Substitutions in a minibinder against a Thermaceae PadR protein

The target is the transcription regulator PadR N-terminal domain-containing protein from Thermaceae.

Target sequence: MGVKSEANPKLSTTDWAVLAALLNQPSHGFRIASLFAPEGELGEIWRIQRTQVYRALEHLEARGLIEAVRQEEGDAGPPRTLFVATATGQASVLRWLQTPVTRLRYGRSDLRLKIAFLMRLGYDPMPLLEAQKRVFVEILESLQKQPLEAEGIHLVSVLWRLEMAKASLRFIEQLLGRSVPLAK

Starting binder: MLTEYQEVSLRQLLKYLKENGKYSEEAEKAIKKAIEKGVNETMLAYELIHEGIEGKEAVEKILKKIKQ

Predicted complex (target, then binder):
Amino acid sequence: MGVKSEANPKLSTTDWAVLAALLNQPSHGFRIASLFAPEGELGEIWRIQRTQVYRALEHLEARGLIEAVRQEEGDAGPPRTLFVATATGQASVLRWLQTPVTRLRYGRSDLRLKIAFLMRLGYDPMPLLEAQKRVFVEILESLQKQPLEAEGIHLVSVLWRLEMAKASLRFIEQLLGRSVPLAK
Amino acid sequence: MLTEYQEVSLRQLLKYLKENGKYSEEAEKAIKKAIEKGVNETMLAYELIHEGIEGKEAVEKILKKIKQ
């Protein structure tokens, strides 16, 4: 009795971003790539090269998270494949978007991507923000219990993590206080 | 009247239910009605897949929860 354990994702941030870009409408690889180009809507948060987008699409298709709908004529190149997220793909990425990051280093890209996509898709980001606040509070409290008299490289590490936890929490609190708008 | 995306999403959800032995005509009717009433199709897929809900009564429970 085989369980599709590969559907429980070891997806990269790029894989998740490409999958999220397929919510609300089917799309081609080139259109997804333009979303993450420097001038694209999400380029200031996460940049993805065109080849990385096509690699992610292959990976997602192999896992049954997206499916080809049809081929369409390209203007100056080969036919373009229109993809859609499968039911499993849709459920998986929505779960990812609503799940807080558990480590400070993922707050820079993954968290901002999750917030941006929730806003772009018209989902309420407040549940994510509240859950994320709780995670960052716990991290900050854990770091504050460590000795402040750490020395050498340990001091550098402790101070860095402590300041990043404080900044991460302030970021979330500012968003909670400003009633984050939903894009349509 | 469903948009193209809603129709494709409905097809994908029904395919999932059939492949996993969770399909019924009652579930199909409830899902289609929910989408027609404006329930977000991605949220519906999320609830049905992660909650493991089957049958018309289970779908109606999800609809009630989502529309509140």

All structures and binding changes here are computer predictions, not laboratory measurements.

1. The first trial puts methionine in place of Tyr5, in the binder's first helix. The tyrosine lies against the target's Asn24, Gln25 and Pro26 and hydrogen-bonds to the Asn24 backbone. Computed binding goes down sharply, so the start remains the working design. The variant has no reliable pose, plausibly because methionine offers this loop neither a flat ring nor a hydroxyl.

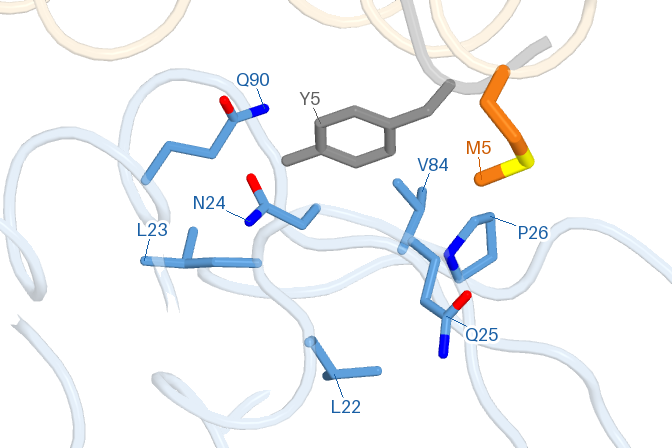
Methionine (orange) in place of Tyr5 (gray), overlaid on the earlier pose, with target Asn24, Gln25 and Pro26 in blue. The close-ups each come from a single predicted structure, whose polar contacts are dashed; the description keeps to bonds found in a majority of the models.

2. Isoleucine goes in place of Leu13, a first-helix residue that only grazes target Ala87. The result is a large fall in computed binding, and leucine stays. No dependable complex emerges, and so slight a contact does not explain the loss.

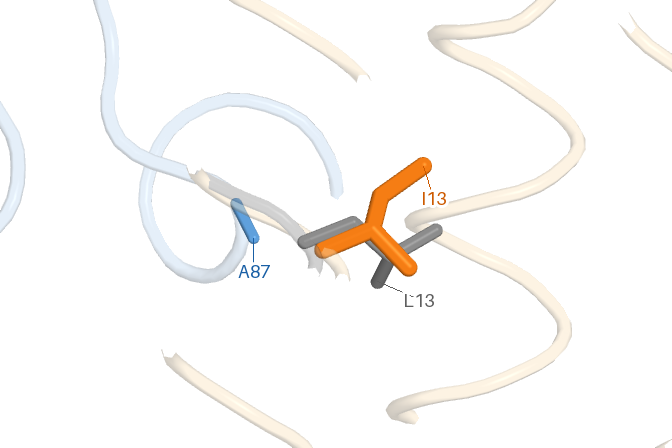
Isoleucine in place of Leu13, overlaid on the earlier pose near target Ala87.

3. In the binder's third helix, isoleucine is tried in place of Tyr46, which covers Ala91, Leu94 and Arg95 on a target helix. Computed binding drops steeply, and tyrosine is kept. The binder's placement becomes uncertain. A short, branched side chain probably cannot span the surface that the ring does.

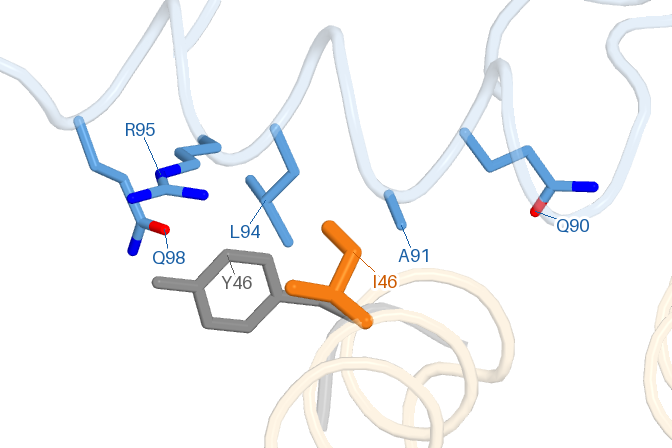
Isoleucine in place of Tyr46, overlaid on the earlier pose by target Ala91, Leu94 and Arg95.

4. Next comes isoleucine in place of Thr42, a third-helix residue that touches target Leu23, Gln90 and Leu94 and hydrogen-bonds to Gln90. This sends computed binding far down, so threonine stays. There is no trustworthy pose, but isoleucine keeps threonine's branching, which points to the missing hydroxyl or the added bulk.

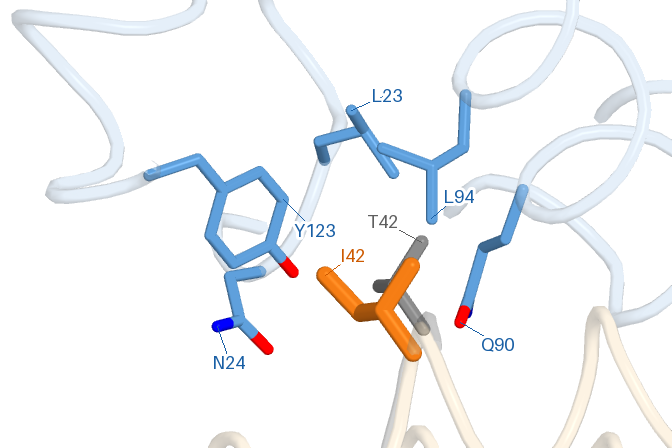
Isoleucine in place of Thr42, with target Leu23, Gln90 and Leu94.

5. Serine goes in place of Tyr16, which brushes target Ala87 and Thr88 from the first helix. Computed binding goes down a long way, and the substitution is dropped. The prediction settles on no clear arrangement. Such light contacts hardly account for that, though serine's low helix propensity may contribute.

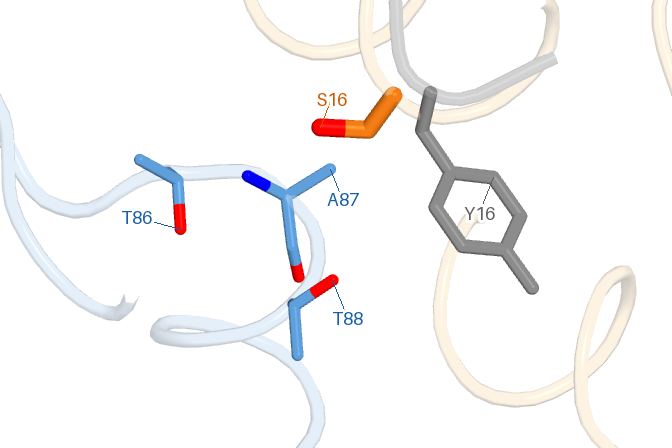
Serine in place of Tyr16, overlaid on the earlier pose near target Ala87 and Thr88.

6. This trial has methionine in place of Ile49, a third-helix residue resting on target Ala87 and Ala91. Computed binding falls heavily, leaving the working design unchanged. The variant cannot be placed with confidence. The two alanines allow a close approach between helices, which a long side chain may obstruct.

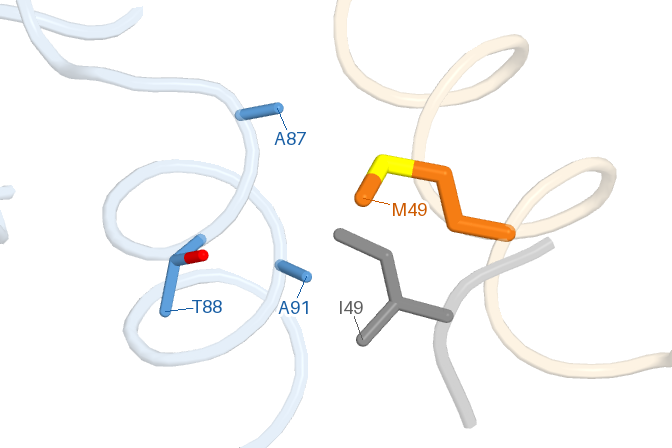
Methionine in place of Ile49, with target Ala87, Thr88 and Ala91.

7. Valine is tried in place of Ile49, facing the same two target alanines. Computed binding goes up greatly, and Val49 enters the working design. Valine still touches both, while binder Gln12 gains contact with target Val84 and binder Tyr16 with target Ala87. Being one carbon smaller, it probably lets the binder sit closer, which also fits the methionine result.

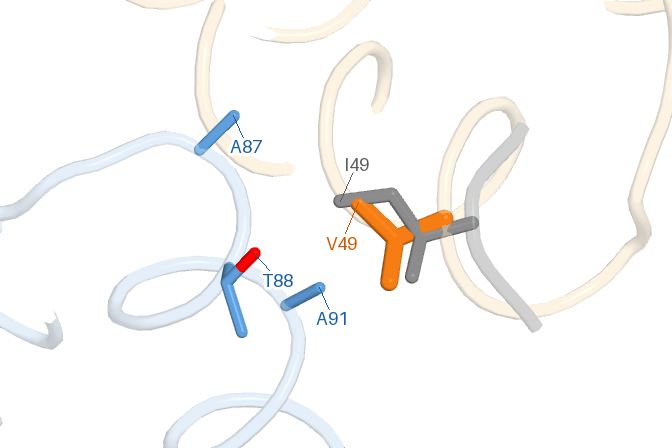
Valine in place of Ile49, with target Ala87, Thr88 and Ala91.

8. Serine goes in place of Gln12, a first-helix residue that now hydrogen-bonds to target Glu67 and lies against Val84 and Thr86. Computed binding holds about level, and glutamine is retained. Serine keeps the Thr86 contact and bonds to the target's Ala87 backbone. Binder Arg11 takes over from Lys15 in a salt bridge to target Glu67, and binder Thr42 adds a backbone hydrogen bond to target Gln90. Target Ala87 meets binder Leu13 instead of Tyr16 and Val49. These gains and losses seem to cancel.

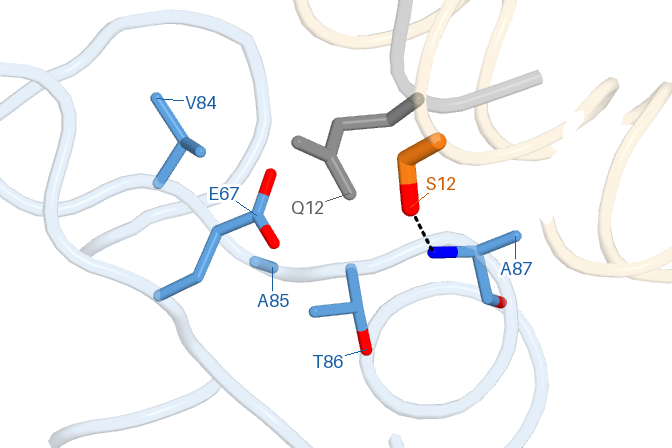
Serine in place of Gln12, with target Glu67, Val84, Thr86 and Ala87.

9. In a binder loop, methionine stands in place of Asn40, which touches and hydrogen-bonds to target Tyr123. Computed binding goes down by a wide margin, so asparagine remains. No reliable pose is found. Methionine may lack the polar group needed here, or it may suit the loop's shape less well.

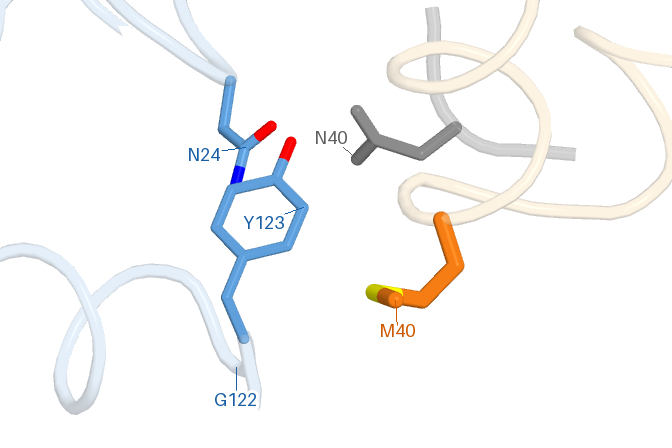
Methionine in place of Asn40, overlaid on the earlier pose near target Asn24, Gly122 and Tyr123.

10. Arginine is put in place of Lys15, the first-helix residue salt-bridged to target Glu67. A large drop in computed binding follows, and lysine stays. Arginine still makes the bridge, and binder Tyr5 picks up target Val84, but binder Gln12 loses its packing on Val84 and binder Asn40 its packing on target Tyr123. The bulkier charged group may shift the binder, although these changes explain the size of the loss poorly.

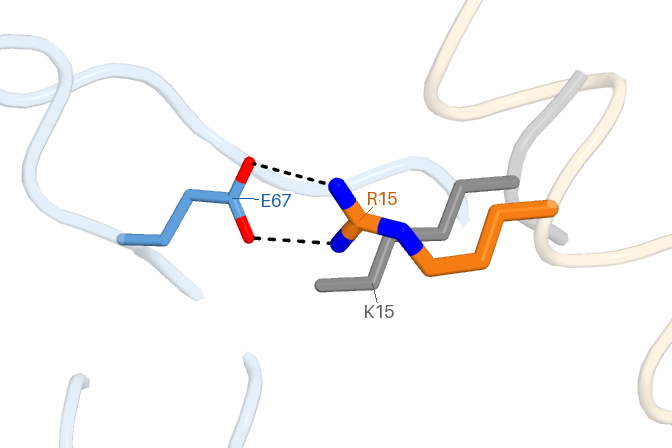
Arginine in place of Lys15, with target Glu67.

11. Alanine goes in place of Lys15, the same partner of target Glu67. Computed binding is far lower, and lysine is again kept. The complex is too uncertain to read, but alanine cannot form a salt bridge. Together with the arginine trial, this suggests that both charge and shape matter here.

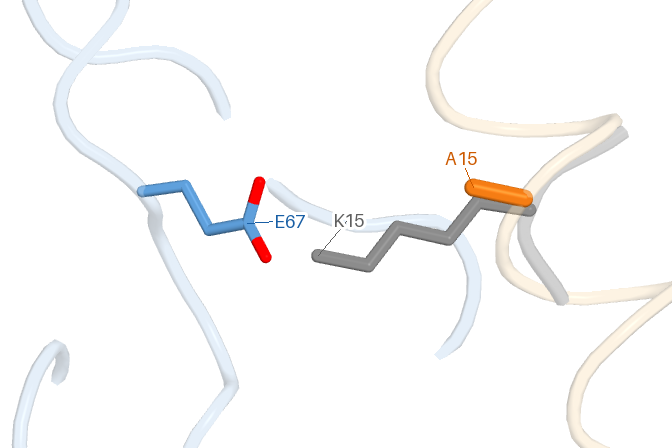
Alanine in place of Lys15, overlaid on the earlier pose by target Glu67.

12. Here asparagine comes in place of Gln12, which reaches target Glu67, Val84 and Thr86. Computed binding goes down steeply, and the working design keeps glutamine. No convincing pose results. Shortening alone is an unlikely cause, since serine is tolerated. Asparagine may be too short for glutamine's contacts yet unable to fit as serine does.

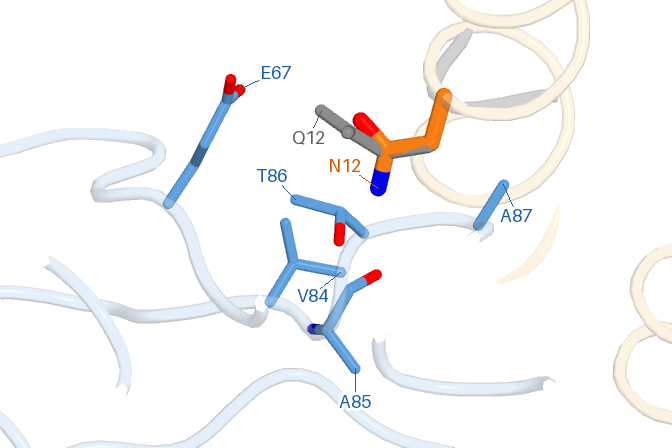
Asparagine in place of Gln12, overlaid on the earlier pose by target Glu67, Val84 and Thr86.

13. Methionine is tried in place of Thr42, which sits among target Leu23, Gln90 and Leu94 and hydrogen-bonds to Gln90. Computed binding sinks a long way, so threonine remains. Methionine keeps Leu23 but leaves Gln90 and Leu94 for target Leu121 and Tyr123, while binder Asn40 no longer rests on Tyr123. As with isoleucine, the likely problem is a larger, nonpolar residue at a site suited to a small hydrogen-bonding one.

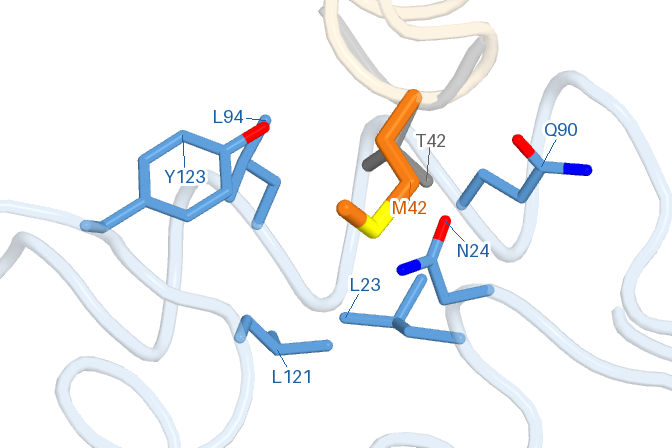
Methionine in place of Thr42, with target Leu23, Gln90, Leu94, Leu121 and Tyr123.

14. Aspartate goes in place of Met43, which leans on target Tyr123 from near the beginning of the third helix. Computed binding goes up strongly, and Asp43 joins Val49 in the working design. Aspartate stays against Tyr123 and adds a hydrogen bond to it. Binder Asn40 loses its packing there, and binder Gln12 loses its hydrogen bond to target Glu67. A carboxylate is a good partner for a tyrosine hydroxyl, which probably outweighs those losses. Its negative charge may also stabilize the amino end of the helix.

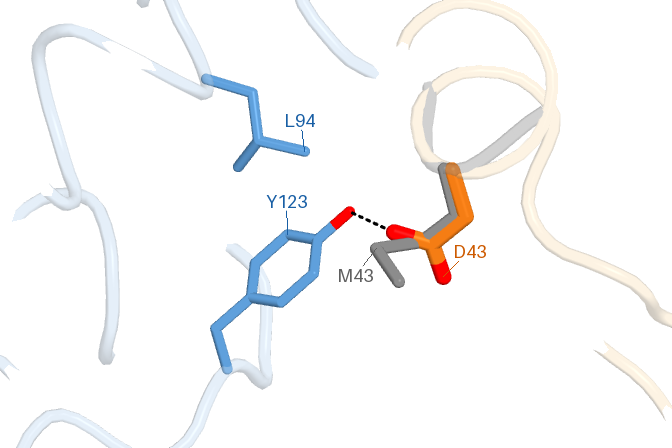
Aspartate in place of Met43, with target Leu94 and Tyr123.

15. Back in the first helix, isoleucine is put in place of Tyr5, which still lies along target Asn24, Gln25 and Pro26 and bonds to the Asn24 backbone. Computed binding goes far down, and tyrosine stays. As with methionine, the pose is uncertain, suggesting that hydrophobic bulk alone does not satisfy this loop.

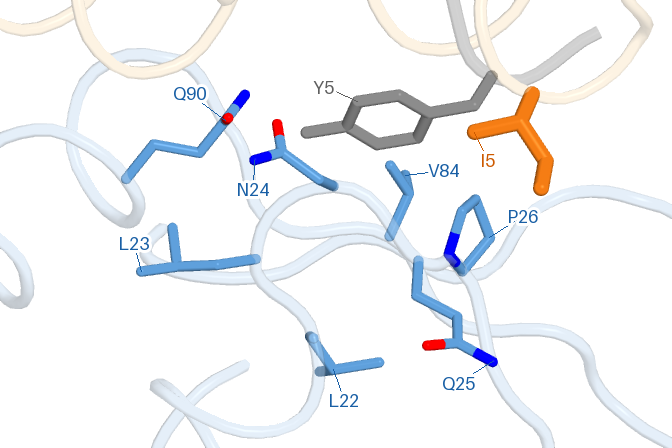
Isoleucine in place of Tyr5, with target Asn24, Gln25 and Pro26.

16. Leucine goes in place of Tyr5, against the same target loop. The fall in computed binding is large, and the working design is unchanged. Leucine touches target Asn24 and Pro26 but loses Gln25 and the backbone hydrogen bond. Binder Gln12 and Thr42 gain hydrogen bonds to target Glu67 and Asn24 respectively, while binder Ser9 loses its bond to target Gln90. Every replacement tried for Tyr5 removes both ring and hydroxyl, so either or both could be what matters.

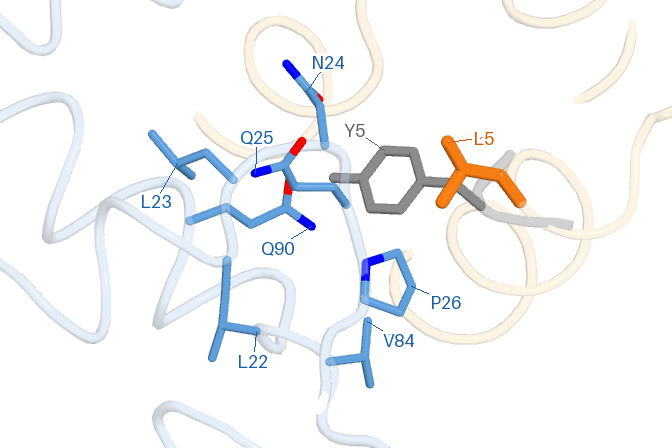
Leucine in place of Tyr5, with target Asn24, Gln25 and Pro26.

The best design overall has valine in place of Ile49 and aspartate in place of Met43, and its computed binding is far above that of the start.

Final binder: MLTEYQEVSLRQLLKYLKENGKYSEEAEKAIKKAIEKGVNETDLAYELVHEGIEGKEAVEKILKKIKQ

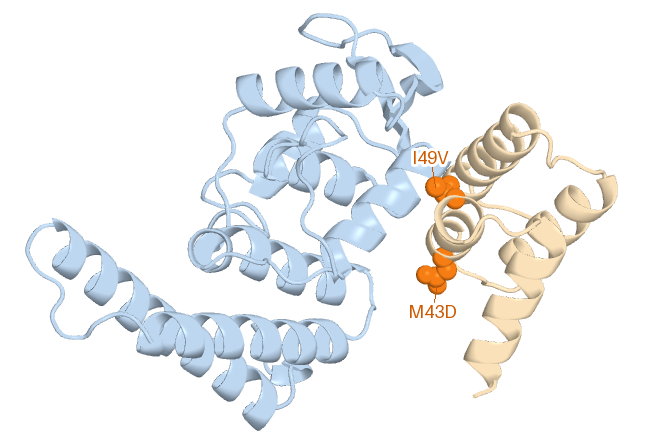
The whole final complex, with the target pale blue, the binder pale orange, and binder Asp43 and Val49 as orange spheres.

On the binder's first helix, the predictions favor tyrosine at position 5, covering the target's Asn24 to Pro26 loop and bonding to its backbone, and lysine at 15, paired with target Glu67. Position 12 accepts glutamine or serine beside target Thr86. Leu13 and Tyr16 are worth keeping despite their modest contacts. Binder Glu4, Val8 and Ser9 also meet target Arg70, Val84 and Gln90 respectively, though no trial varies them.

On the third helix, the predictions favor a small, polar threonine at 42 for target Gln90, aspartate at 43 for target Tyr123, a broad tyrosine at 46 over target Leu94 and Arg95, and a compact valine at 49 against target Ala87 and Ala91. Binder His50, also untested, bonds to the target's Ala91 backbone.

They disfavor aliphatic replacements for Tyr5 or Tyr46, larger nonpolar residues at 42 or 49, asparagine at 12, and arginine or alanine at 15. Methionine at 40 also fares poorly, though it is tried only alongside Met43. Chemical similarity is a weak guide on this surface, where a difference of one carbon can move computed binding a long way in either direction.